# Editing a nanobody against an HTH merR-type domain-containing protein

The target was an HTH merR-type domain-containing protein from Pseudonocardiaceae.

Target sequence: MAVKLVSSGVLARELGVTVRTVQHWVADGLIEPDARTAGGHARFDVARVRAELLADRPQARPRPGQG

Starting nanobody, numbered sequentially rather than by an antibody scheme: QVQLQESGGGLVQAGGSLRLSCAASERTLSKYSVGWFRQGPGKEREFAAAITWKKGRTYYADSVKGRFTISRDNDKNTVYLQMNSLKPDDTAVYYCAAGKVFGGDPGEEGVFISYWGQGTQVTVSS

All structures and binding outcomes here were predicted by computer, not measured.

## Round 1: W to M at position 53

The binder's W53, in CDR2, had no assignable contacts because the starting nanobody could not be placed reliably on the target. Methionine was predicted to impair binding and was dropped. Placement remained uncertain, leaving no structural explanation.

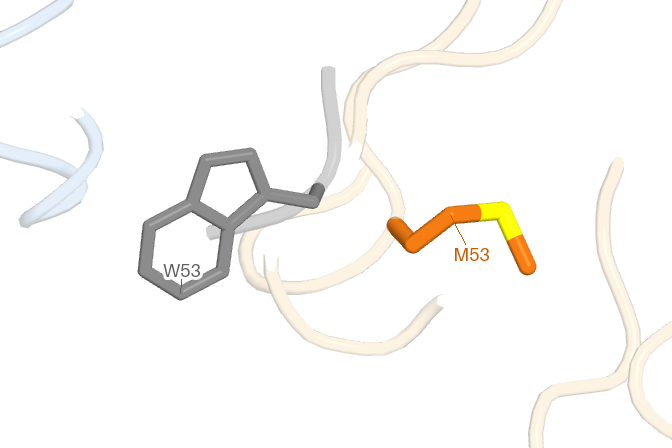
W to M at position 53, with the old binder overlaid on the new pose; close-ups show old side chains gray, new ones orange and target residues blue, though none is near enough here. Each close-up shows one of several predicted models, with close polar atoms joined by dashes; the description keeps to bonds found in a majority of the models.

## Round 2: F to W at position 102

This swap enlarged an aromatic side chain in CDR3 whose partners were likewise unknown. Computed binding held about level. The nanobody still had no dependable position, and the starting design remained the current lead.

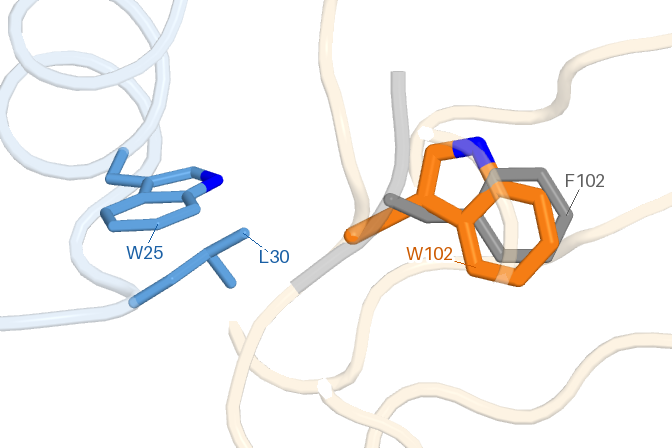
F to W at position 102, with target W25 and L30.

## Round 3: G to L at position 104

Leucine replaced a CDR3 glycine with no established contacts. The swap was predicted to improve binding and was kept. The nanobody now settled onto the target, with L104 against helix residues T21 and H24 and a backbone hydrogen bond to T21. Added nonpolar surface or reduced flexibility may have helped seat the loop.

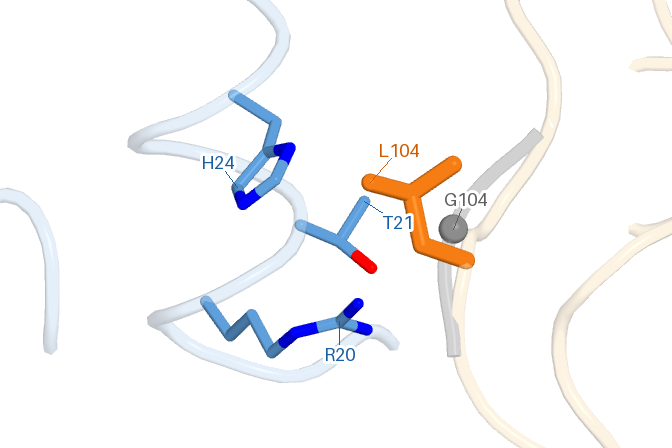
G to L at position 104, with target R20, T21 and H24.

## Round 4: R to K at position 57

In CDR2, the binder's R57 lay against target D28 and formed a salt bridge with it. Lysine left predicted binding essentially unchanged and was not adopted. The bridge survived, suggesting that either positive side chain could serve.

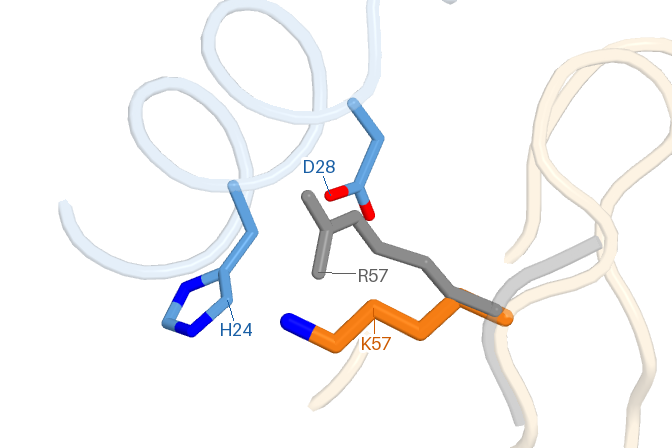
R to K at position 57, with target H24 and D28.

## Round 5: L to N at position 104

The binder's L104, resting on target T21 and H24, became a similarly sized but polar asparagine. Computed binding went down sharply, so leucine stayed. The variant could no longer be placed with confidence, perhaps because an amide is costly to bury without suitable hydrogen-bond partners.

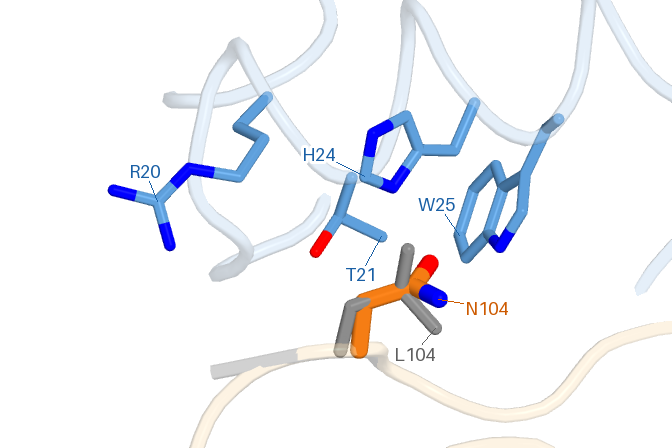
L to N at position 104, with target R20, T21, H24 and W25.

## Round 6: Y to P at position 115

Y115, in CDR3, hydrogen-bonded to the backbone of target D56. Proline was predicted to diminish binding and was discarded. The arrangement of the complex became uncertain; losing the aromatic ring or constraining the backbone could have been responsible.

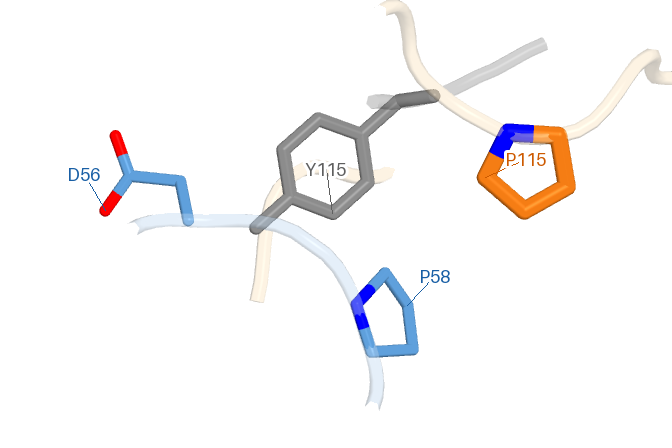
Y to P at position 115, overlaid on the earlier design's pose, with target D56 and P58.

## Round 7: K to R at position 100

CDR3's K100 only grazed target L30, E52, L53 and D56. With arginine, computed binding hardly moved, and lysine was retained. R100 brushed the same residues except D56, so the larger charged group apparently found nothing more to grip.

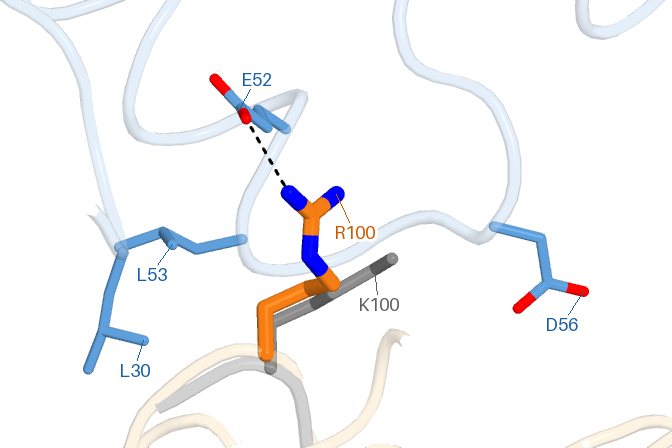
K to R at position 100, with target L30, E52, L53 and D56.

## Round 8: T to Q at position 52

T52, in CDR2, leaned on L30 in a target loop. Glutamine was predicted to boost binding and joined the current lead.

Q52 still met L30, while contacts appeared elsewhere: binder R27 and K100 formed salt bridges with target D56, and binder K54 hydrogen-bonded to the backbone of target G29. The longer side chain may have helped indirectly, by adjusting how the loops sat.

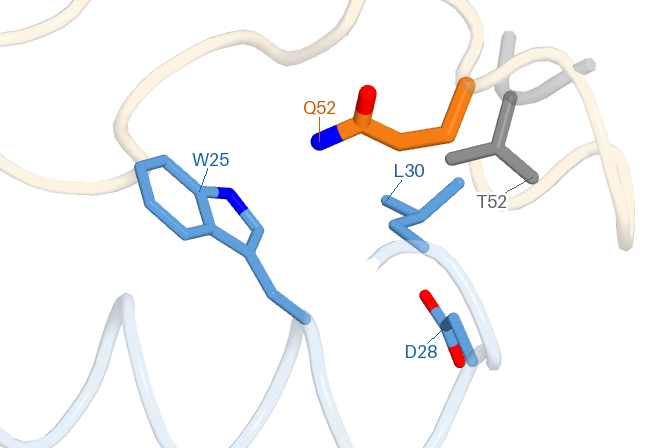
T to Q at position 52, with target W25, D28 and L30.

## Round 9: S to G at position 114

CDR3's S114 touched the target's R57 and hydrogen-bonded to it. Computed binding went down with glycine, so serine stayed.

G114 merely skimmed target R57 and P58. Binder Y32 lost its hydrogen bond to target D56, although binder K100 gained packing there. Serine's hydroxyl probably helped hold this target loop.

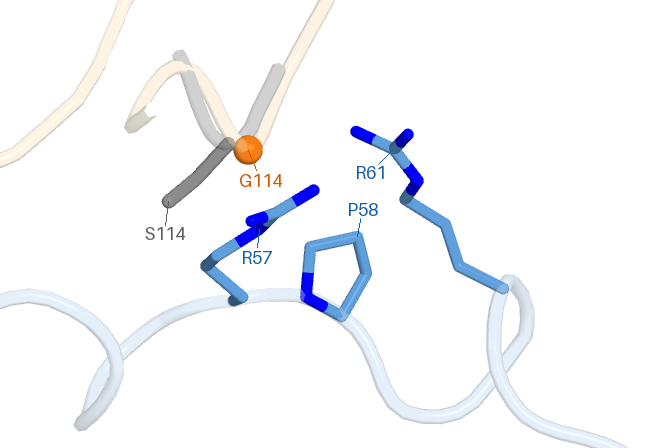
S to G at position 114, with target R57, P58 and R61.

## Round 10: W to R at position 53

By now, the binder's W53 sat against target L30. Arginine was predicted to improve binding and was carried forward.

R53 preserved that contact and added a hydrogen bond to L30's backbone, while binder K54 also settled against L30. Arginine's long stem and polar tip seemingly suited this spot, outweighing the loss of binder R27's salt bridge to target D56 and binder Y59's hydrogen bond to target D28.

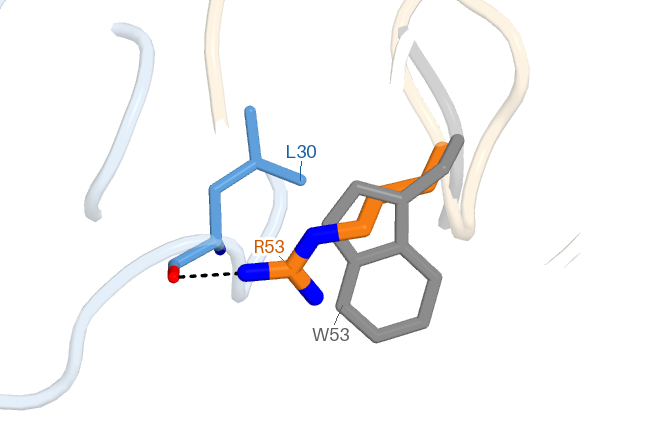
W to R at position 53, with target L30.

## Round 11: R to H at position 57

The binder's R57 still touched target D28 and paired with its charge. Histidine made little difference to predicted binding, and arginine remained. H57 hydrogen-bonded to D28 instead, suggesting that a polar partner could suffice without a salt bridge.

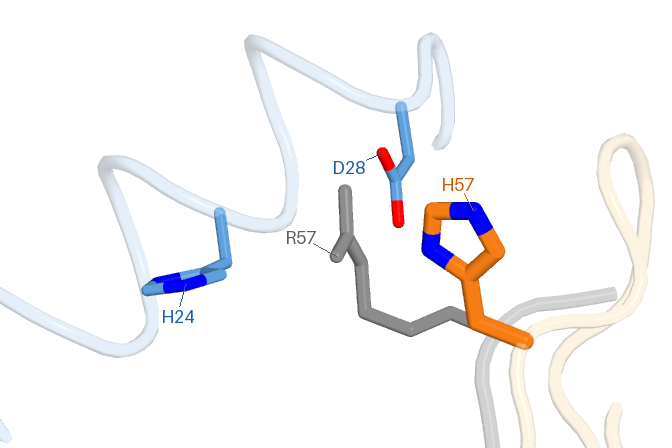
R to H at position 57, with target H24 and D28.

## Round 12: K to R at position 100

This swap returned with binder K100 now nestled against target L53 and salt-bridged to D56. Computed binding again stayed about the same, and lysine kept its place. R100 held the L53 contact but lost the bridge, which therefore seemed dispensable.

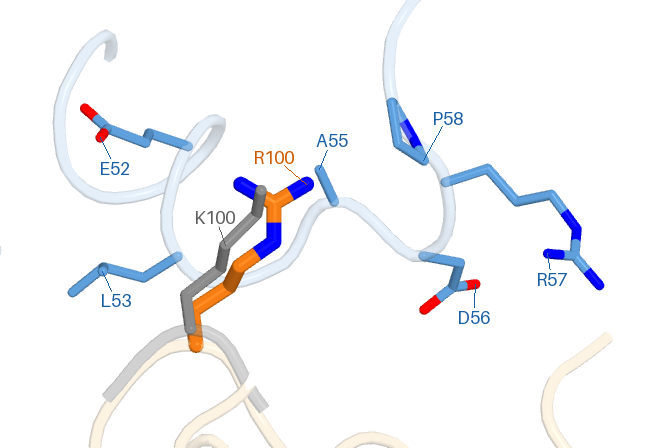
K to R at position 100, with target E52, L53, A55, D56, R57 and P58.

## Round 13: Q to R at position 52

The binder's Q52, lying against target L30, became a longer, charged arginine. This was predicted to impair binding severely and was rejected.

R52 kept the L30 contact and even formed a salt bridge with target D28, but binder E108 lost its hydrogen bond to target T18. Accommodating arginine may have disturbed the wider fit, though the contacts hardly explained so large a drop.

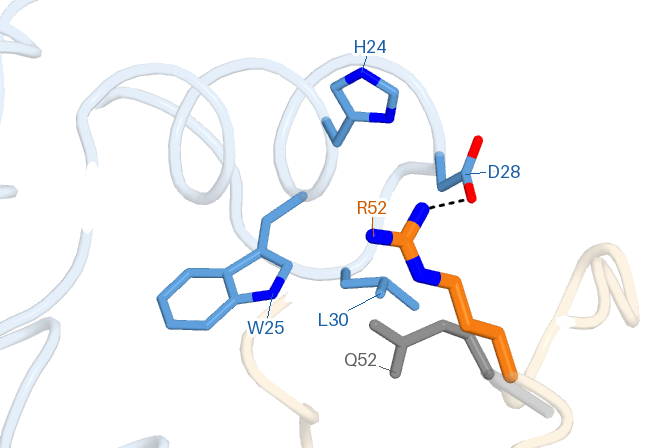
Q to R at position 52, with target H24, W25, D28 and L30.

## Round 14: L to G at position 104

Binder L104, now touching target R20 and H24 with a backbone hydrogen bond to T21, reverted to glycine. Predicted binding was roughly unchanged, and the current lead kept leucine.

The backbone bond persisted, and binder Y59 gained a hydrogen bond to target H24. The intervening CDR2 swaps may have made leucine's support less necessary.

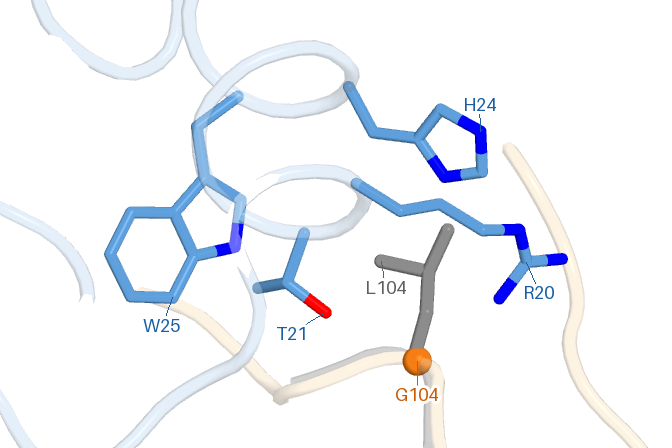
L to G at position 104, with target R20, T21, H24 and W25.

## Round 15: Y to F at position 115

The binder's Y115 lay across target D56 and P58 and hydrogen-bonded to D56's backbone. Computed binding went up with phenylalanine, which was kept. F115 retained the packing without the bond. The ring was probably the useful part, and the hydroxyl may not have repaid the cost of shedding water.

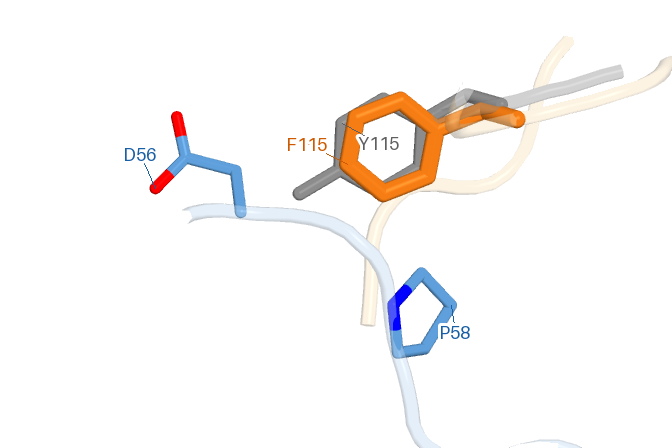
Y to F at position 115, with target D56 and P58.

## Round 16: E to R at position 109

CDR3's E109 had no consistent contact with the target. Reversing its charge was predicted to diminish binding, so glutamate stayed.

R109 found no lasting partner either. However, binder D105 lost packing against target R20, and binder E108 gave up its packing and hydrogen bond with target T18 while gaining contact with T21. The positive charge may have shifted the loop indirectly.

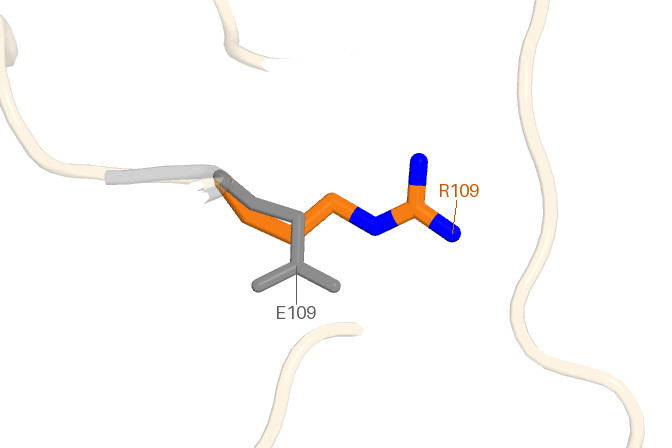
E to R at position 109, with no target residue close enough to draw.

## The resulting design

The best design came from round 15 and carried T to Q at position 52, W to R at position 53, G to L at position 104 and Y to F at position 115. It was predicted to bind far better than the start, with a confidently modelled interface.

Final sequence: QVQLQESGGGLVQAGGSLRLSCAASERTLSKYSVGWFRQGPGKEREFAAAIQRKKGRTYYADSVKGRFTISRDNDKNTVYLQMNSLKPDDTAVYYCAAGKVFGLDPGEEGVFISFWGQGTQVTVSS

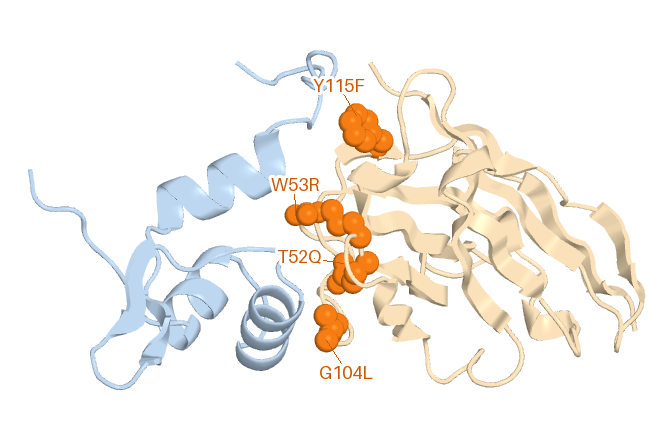
The final complex, with the target pale blue, the binder pale orange and side chains that differ from the start as orange spheres.

## What this target wants from a binder

Around target L30, the predictions favored long, polar side chains: glutamine at binder position 52 and arginine at 53. Nearby, target D28 accepted arginine, lysine or histidine at binder position 57.

Along the target's D56 to P58 loop, they favored serine at binder position 114 and phenylalanine at 115, while position 100 took lysine or arginine. Against target T21 and H24, leucine at binder position 104 helped early, though glycine later did about as well.

The final model also placed the binder's nonpolar V101 and F112 against target W25 and L53, and its acidic D105 and E108 around target T18, R20 and T21. No swap tested those positions.

The predictions argued against arginine at binder positions 52 and 109, methionine at 53, asparagine at 104, glycine at 114 and proline at 115, with the largest penalties for arginine at 52 and asparagine at 104.